Biochemist: How does an antibody hold a surface where charged side chains crowd around cysteines and a few hydrophobic groups? That is the problem posed by this bacterial zinc finger DksA/TraR C4-type domain-containing protein.

The target sequence: MDSLAREARDALVQRGERLRSRARPPPSVPEPGSLLSEAERQELLDIDAALQRIAGGQFGRCERCGGAMGRHRLRAIPEARYCMTCATLGR

The starting antibody Fv: VH: EVQLLESGGGLVQPGGSLRLSCAASGFTFSDYVMSWVRQAPGKGLEWVSSIAAKGGLAYYADSVKGRFTISRDNSKNTLYLQMNSLRAEDTAVYYCARELFLVKGSSRYLDVWGQGTTVTVSS VL: QAVLTQPASLSASPGASASLTCTLRSGISVYLKNIYWYQQKPGSPPQYLLRYYSDSYKQQGSGVPSRFSGSKDASANAGILLISGLQSEDEADYYCMILYNPRLVFGGGTKLTVL

Computed backbone of the complex, before any changes:
Amino acid sequence: MDSLAREARDALVQRGERLRSRARPPPSVPEPGSLLSEAERQELLDIDAALQRIAGGQFGRCERCGGAMGRHRLRAIPEARYCMTCATLGR
Amino acid sequence: EVQLLESGGGLVQPGGSLRLSCAASGFTFSDYVMSWVRQAPGKGLEWVSSIAAKGGLAYYADSVKGRFTISRDNSKNTLYLQMNSLRAEDTAVYYCARELFLVKGSSRYLDVWGQGTTVTVSS
Amino acid sequence: QAVLTQPASLSASPGASASLTCTLRSGISVYLKNIYWYQQKPGSPPQYLLRYYSDSYKQQGSGVPSRFSGSKDASANAGILLISGLQSEDEADYYCMILYNPRLVFGGGTKLTVL
């Protein structure tokens, strides 16, 4: 559990830093909209939320129901907010 | 019609305890994350606590952690806030609120609010 | 420093537009947050108005008139609530909120007066 959470934290920090660096254009670039796609903005939201869950000792908990998420899902998608059941309810 | 009705507020001395209730109707209570938000007289809104739809997983503002306990009884469609070791700064209107679940965007916003119940902590 | 800063008050004329700002603390990018807005009239509980993340990811609350809309000002690191065609019933306190998982963080609120 601690090792999976540490692995996830390290991966999410690196992914977040890469996305944030692309979101902040150089000072010489004219004022544009965001350089991130809508999907990449959503990914960064999910990464930040997951890092907060890890820091708070809540890694692997579904934000809606509070249930535990499976280790295979968390290893593949460490930024996952919802268990499989809750993820299918909101469409 | 979706409704939330808070009760259990009142006057209490510092160090005392109080239990708030929130009766829910018009929706499937057990599907929703629920929250308490308070507003001190003449002040803004302050989030207090939230509880997951199944219960058992709860979050608290630092200002109330260790003193307040959020709970729910899904068979009675009721949300609770047990408030212990009350302080003058806990004086506020306490609102019960329903959190709307949207997978896309992972939104956590409070779409339905109760009327509030007033807690006054005074000597 | 407060996480969200709102001006304490704002006045505008009936029929005009009001632009209410919600400035995020240094280190929190407005581009990377959903900005939620609530209205509270005297003696009443708050009511949800809308959420704005981007033009592709926004949501209007049930029954909220289309003259209420959200946007962002990147140069000010601020979320914006725009109210066009101001009516007397728009006189209220307005709160912004962000999700800082697991916490919900509110701004201090802006009292909008319609003169």
């Amino acid at each position: 559990m601690d090792s999976l959470a540490r692995e996830a934290r390290d991966a999410l920090v690196q992914r977040g830093e890469r996305l944030r660096s692309r979101a902040r254009p150089p000072p010489s670039v004219p004022e544009p909209g965001s350089l991130l796609s809508e999907a990449e903005r959503q990914e960064l939201l999910d990464i930040d939320a997951a890092l907060q869950r890890i820091a708070g000792g809540q890694f692997g908990r579904c934000e809606r129901c509070g249930g535990a998420m499976g280790r295979h899902r968390l290893r593949a998608i460490p930024e996952a907010r919802y268990c499989m059941t809750c993820a299918t309810l909101g469409r | 019609e979706v409704q939330l009705l808070e009760s259990g507020g009142g006057l209490v001395q510092p160090g005392g305890s109080l239990r708030l209730s929130c009766a829910a109707s018009g929706f499937t209570f057990s599907d929703y994350v629920m929250s308490w938000v308070r507003q001190a007289p003449g002040k803004g809104l302050e989030w207090v606590s939230s509880i997951a739809a199944k219960g058992g997983l709860a979050y608290y503002a630092d200002s109330v952690k260790g003193r307040f306990t959020i709970s729910r009884d899904n068979s009675k469609n009721t949300l609770y806030l047990q408030m212990n070791s009350l302080r003058a700064e806990d004086t506020a209107v306490y609102y019960c609120a329903r959190e709307l679940f949207l997978v896309k965007g992972s939104s956590r916003y409070l779409d339905v609010w109760g009327q509030g119940t007033t807690v006054t902590v005074s000597s | 420093q407060a996480v969200l800063t709102q001006p304490a008050s704002l006045s505008a004329s009936p029929g005009a537009s009001a632009s209410l700002t919600c400035t995020l603390r240094s280190g929190i990018s407005v581009y990377l947050k959903n900005i939620y807005w609530y209205q509270q009239k005297p003696g009443s509980p708050p009511q949800y108005l809308l959420r704005y993340y981007s033009d592709s990811y926004k949501q209007q609350g049930s029954g909220v008139p289309s003259r209420f809309s959200g946007s962002k000002d990147a140069s000010a690191n601020a979320g914006i609530l725009l109210i066009s065609g101001l009516q007397s019933e728009d006189e209220a306190d307005y709160y912004c909120m962000i999700l800082y998982n697991p916490r919900l963080v509110f701004g201090g609120g802006t009292k909008l007066t319609v003169l």

Structural biologist: Every structure and effect here is computed, and none rests on a binding measurement. HC and LC mark heavy- and light-chain residues; unmarked residues are the target's. Numbering runs sequentially along each chain. Each candidate is compared with the template, the best design so far.

Biochemist: What does HC p.Asp31Arg do to affinity?

Structural biologist: Predicted affinity hardly moves, so the template stays. This CDR-H1 position keeps its hydrogen bond to Arg64, made through the backbone, although arginine brings a like charge close.

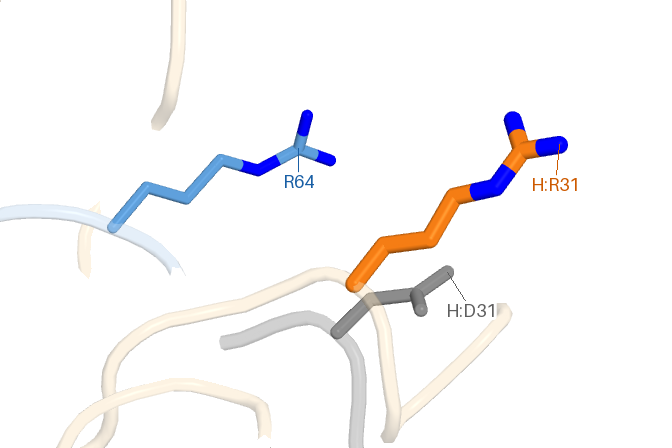
HC p.Asp31Arg beside Arg64, with the old side chain gray, the new one orange and target residues blue. These views use one predicted model apiece and draw its polar contacts as dashes; the description keeps to bonds found in a majority of the models.

Biochemist: Would LC p.Ser54Gly strengthen the grip?

Structural biologist: No, modelled binding stays roughly where it is. The CDR-L2 serine only grazes Glu38 and Arg41, so glycine, with no lasting contact, apparently sacrifices little.

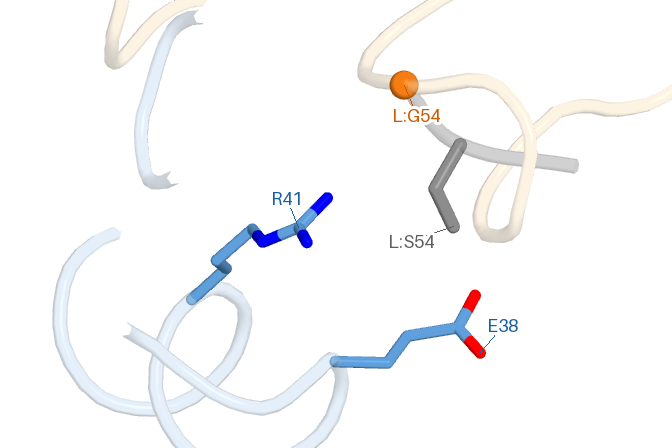
LC p.Ser54Gly near Glu38 and Arg41.

Biochemist: Is HC p.Ala53Ser with LC p.Tyr100Asn an upgrade or a downgrade?

Structural biologist: A predicted sideways move. HC Ser53 keeps alanine's backbone bond to Arg64 and adds a side-chain bond. LC Asn100 hydrogen-bonds to Gln52, where tyrosine has no stable partner. Neither is retained.

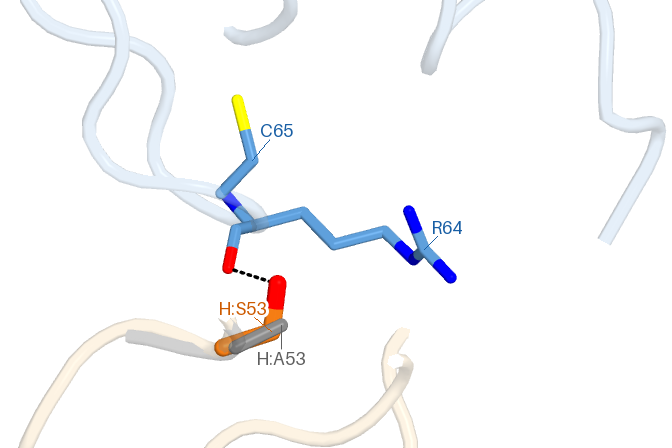
HC p.Ala53Ser beside Arg64 and Cys65.

Biochemist: Is HC p.Ser107Arg likely to strengthen binding?

Structural biologist: No, it is predicted to be neutral. Neither residue steadily engages the target from CDR-H3. Elsewhere, hydrogen bonds to Arg91 and Tyr82 appear, while HC Leu57 leaves Gly66.

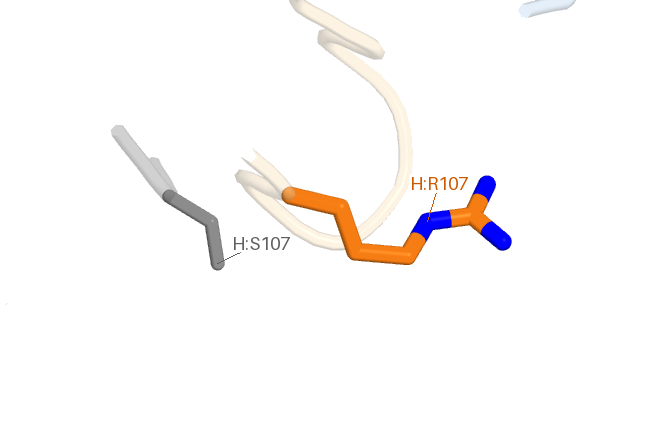
HC p.Ser107Arg, with no target residue close enough to draw.

Biochemist: How does LC p.Tyr31Val affect affinity?

Structural biologist: It reduces predicted affinity, so tyrosine stays. That CDR-L1 residue brushes Pro32, Gly33, Ser34 and Arg41. Valine may lack the reach, but this candidate cannot be placed reliably on the target, leaving the cause uncertain.

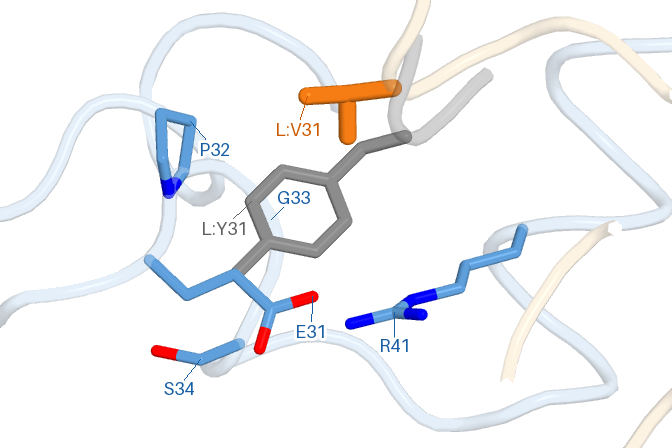
LC p.Tyr31Val near Pro32, Gly33, Ser34 and Arg41.

Biochemist: Would HC p.Phe101Ile tighten the grip?

Structural biologist: Yes, predicted binding strengthens, and this becomes the template. Both side chains rest against Arg64 and Tyr82 from CDR-H3, and HC Asp31 gains a salt bridge to Arg91. The smaller, branched isoleucine may let its surroundings settle better, though its own contacts don't explain the gain.

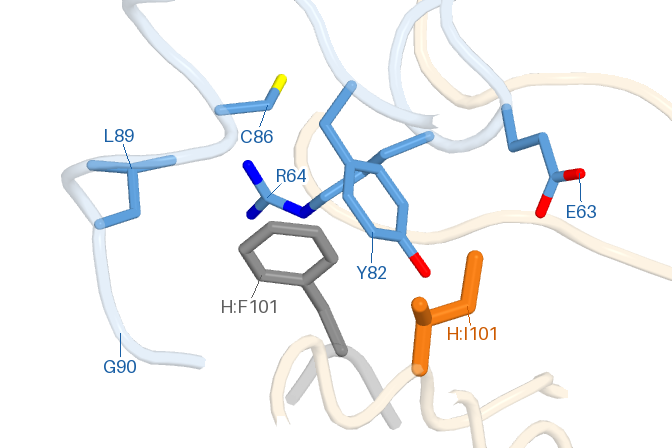
HC p.Phe101Ile among Glu63, Arg64, Tyr82 and Cys86.

Biochemist: Is LC p.Tyr52Phe with LC p.Asn101Ser a step up or down?

Structural biologist: Neither, by prediction, so the template stands. LC position 52 has no steady partner either way. In CDR-L3, serine reproduces asparagine's packing against Ala49 and Gln52 and its hydrogen bonds to Gln52 and Glu63.

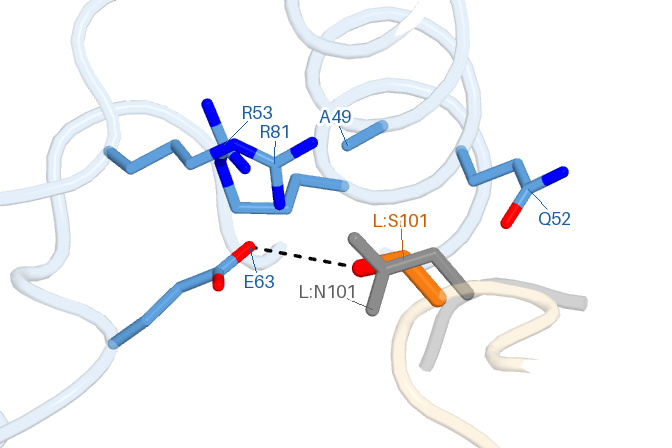
LC p.Asn101Ser near Ala49, Gln52 and Glu63.

Biochemist: Is LC p.Asp55Lys likely to improve binding?

Structural biologist: No, the expected effect is neutral. Unlike aspartate, lysine reaches Glu31 from CDR-L2, packing against it and forming a backbone hydrogen bond, but the charge reversal yields no salt bridge.

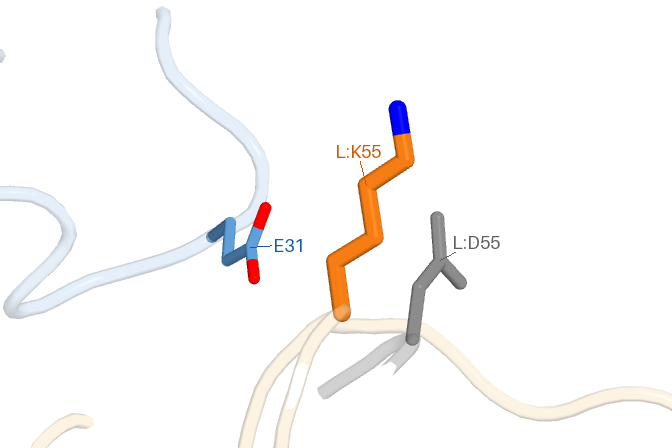
LC p.Asp55Lys beside Glu31.

Biochemist: What happens to affinity with LC p.Tyr57Asn?

Structural biologist: Computed affinity rises, and the substitution joins the template. This CDR-L2 position trades packing against Glu38 for a hydrogen bond to Gln42, while LC Lys33 gains a salt bridge to Asp48. A small amide may suit this polar helical surface better than a ring.

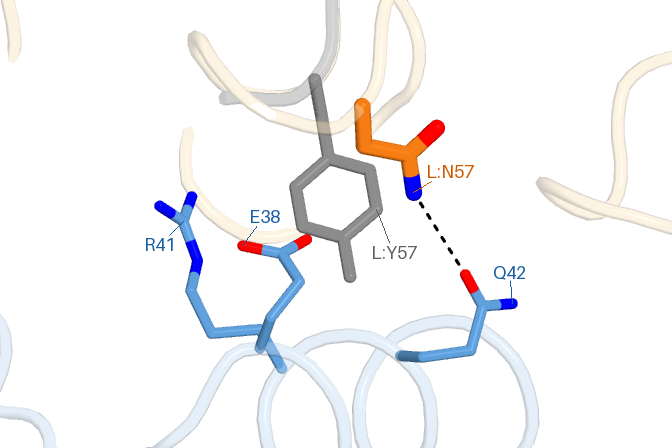
LC p.Tyr57Asn near Glu38, Arg41 and Gln42.

Biochemist: Would HC p.Leu100Tyr with LC p.Leu32Phe strengthen the hold?

Structural biologist: No, the modelled grip weakens, and both are dropped. LC Phe32 keeps leucine's contact with Leu44 and adds Arg20 and Ala23; HC position 100 has no persistent contact before or after. The added contacts don't explain the loss, and neither substitution can be blamed alone.

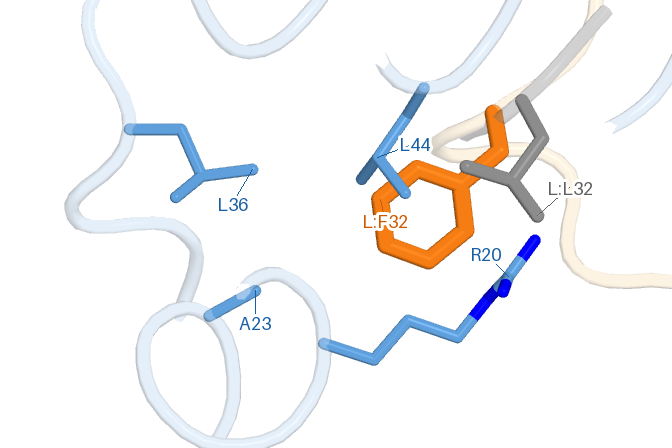
LC p.Leu32Phe among Arg20, Ala23 and Leu44.

Biochemist: Is LC p.Lys33Asn an upgrade or a downgrade?

Structural biologist: Neither in the predictions, so lysine stays. Its salt bridge from CDR-L1 to Asp48 gives way to a glancing contact with Leu45. That bridge may be worth little, as is common when water competes for the charges.

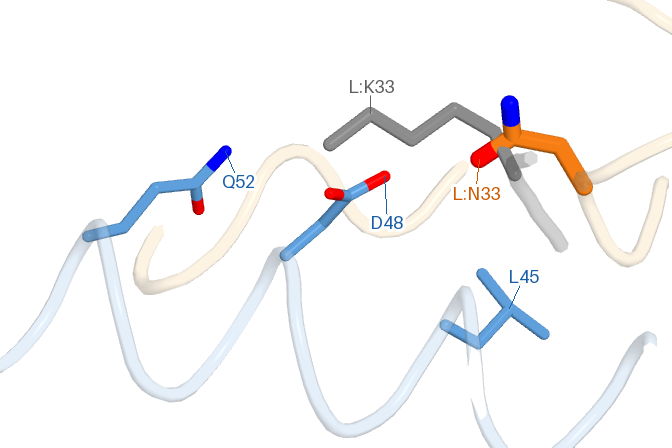
LC p.Lys33Asn near Leu45, Asp48 and Gln52.

Biochemist: Is HC p.Ala53Pro with HC p.Leu57Val likely to bind more tightly?

Structural biologist: No, predicted binding is similar, and neither CDR-H2 substitution is kept. Proline, which has no amide hydrogen, loses the backbone bond to Arg64 and leans on Cys65. Valine only skims Arg61 and Gly66, where leucine packs. New hydrogen bonds to Gln58 and Arg91 elsewhere may compensate.

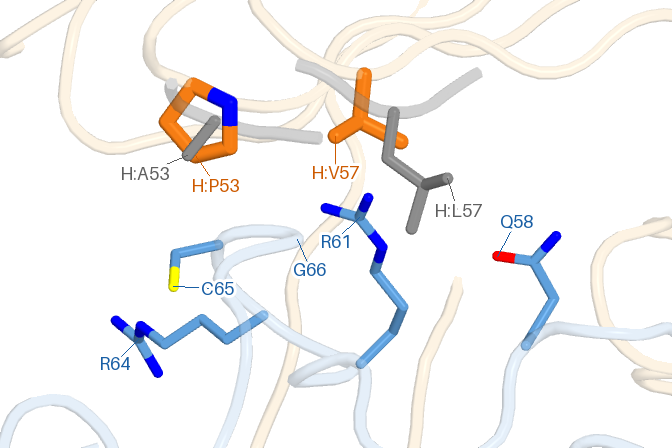
HC p.Leu57Val and HC p.Ala53Pro near Arg61, Arg64, Cys65 and Gly66.

Biochemist: What does LC p.Ser54Trp do to affinity?

Structural biologist: It leaves predicted affinity about level. Serine, which hydrogen-bonds to Glu38 in this template, gives way to a ring lying against Arg41. With glycine also neutral, the position seems tolerant of size. Serine stays.

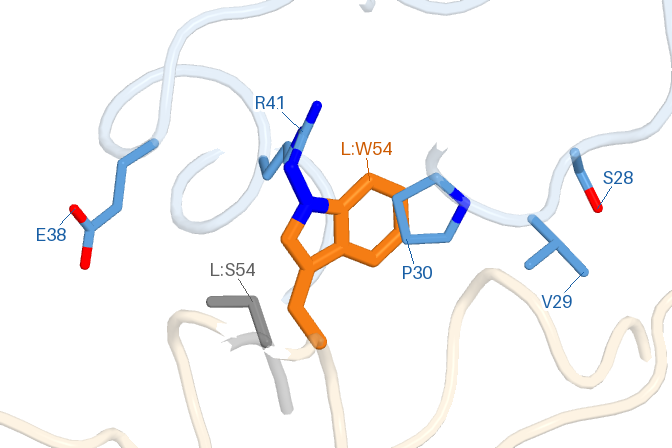
LC p.Ser54Trp near Pro30, Glu38 and Arg41.

Biochemist: Would LC p.Lys33Tyr with LC p.Asn101Ser strengthen the grip?

Structural biologist: Yes, predicted binding improves greatly, and both enter the template. LC Tyr33 exchanges the Asp48 salt bridge for packing against Leu45. LC Ser101 sits against Ala49, replacing asparagine's contacts with Gln52. Elsewhere, packing appears at Glu38, Arg41 and Gln42, while some heavy-chain contacts lapse. Covering leucine with an aromatic ring plausibly helps, especially as the earlier pair containing this serine is neutral, but no candidate isolates either substitution.

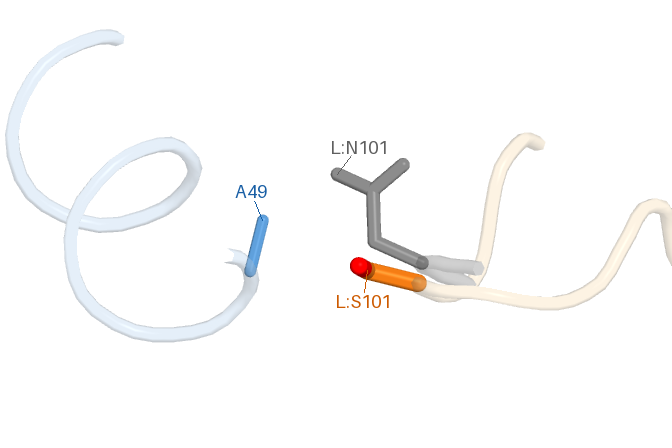
LC p.Asn101Ser beside Ala49, with the old binder laid onto the new pose.

Biochemist: Is HC p.Ala52Pro with HC p.Leu102Tyr a step up or down?

Structural biologist: A predicted step down, so neither is kept. HC Pro52 keeps alanine's Cys65 contact and adds Gly66. HC Tyr102 loses leucine's packing against Arg91 and scarcely reaches Gly90. Either that loss or a stiffer CDR-H2 could be responsible.

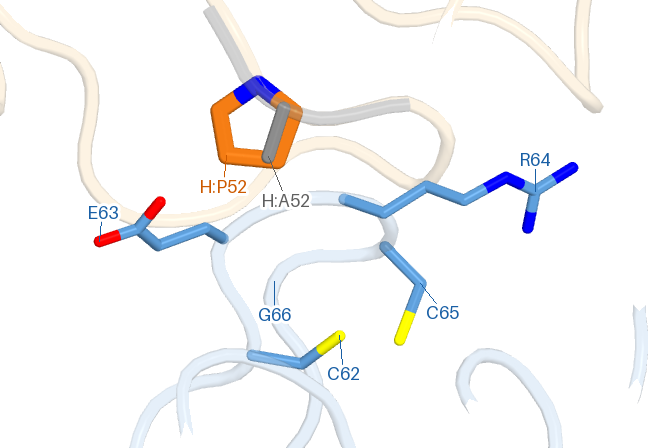
HC p.Ala52Pro near Arg64, Cys65 and Gly66.

Biochemist: Is HC p.Ser106Asn likely to strengthen binding?

Structural biologist: No, it is predicted to be neutral. Asparagine preserves this CDR-H3 position's packing against Gln42 and adds a hydrogen bond to it, while LC Tyr31 loses its Ser34 contact. The template stands.

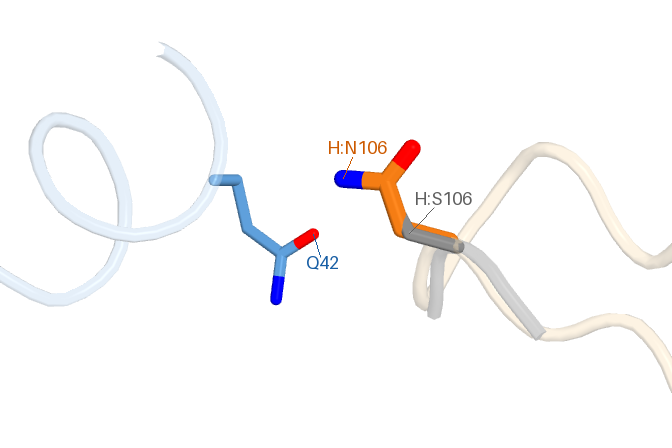
HC p.Ser106Asn beside Gln42.

Biochemist: Which design comes out best overall?

Structural biologist: The one carrying HC p.Phe101Ile, LC p.Lys33Tyr, LC p.Tyr57Asn and LC p.Asn101Ser. It is predicted to bind far better than the start, with a confidently modelled interface.

Its sequence: VH: EVQLLESGGGLVQPGGSLRLSCAASGFTFSDYVMSWVRQAPGKGLEWVSSIAAKGGLAYYADSVKGRFTISRDNSKNTLYLQMNSLRAEDTAVYYCARELILVKGSSRYLDVWGQGTTVTVSS VL: QAVLTQPASLSASPGASASLTCTLRSGISVYLYNIYWYQQKPGSPPQYLLRYYSDSNKQQGSGVPSRFSGSKDASANAGILLISGLQSEDEADYYCMILYSPRLVFGGGTKLTVL

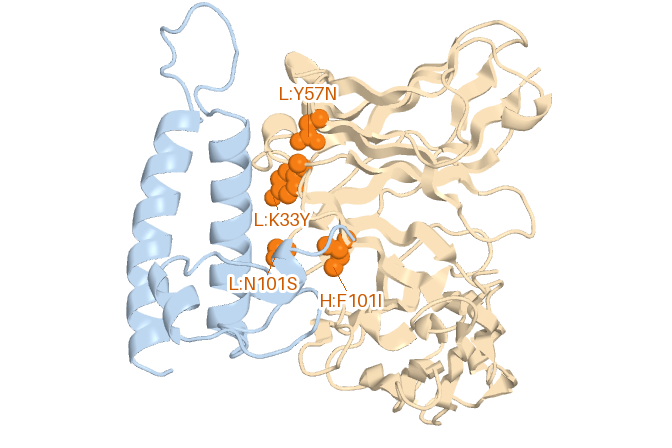
The whole final complex, with the target pale blue, the binder pale orange and side chains that differ from the start as orange spheres.

Biochemist: So what does this target want from a binder?

Structural biologist: The predictions favor a heavy chain that meets the cysteine-bearing loop with backbone hydrogen bonds and aliphatic side chains. HC Asp31, HC Ala53 and HC Lys54 bond through their backbones to Arg64 or Cys65. HC Ile101 covers Arg64 and Tyr82, and HC Leu102 lies against Arg91. Salt bridges join HC Asp31 to Arg91 and HC Arg108 to Glu63.

Along the target's helix, they favor tyrosines alongside small polar residues: LC Tyr31 and LC Tyr53 at Arg41, and LC Tyr33 at Leu45 together with LC Ser101 at Ala49. Asparagine is preferred to tyrosine at LC position 57, although its Gln42 bond does not persist in the final model.

They argue against valine at LC position 31 and against both tested pairs that turn a leucine into an aromatic residue. Extra hydrogen bonds or positive charges alone bring no dependable predicted gain.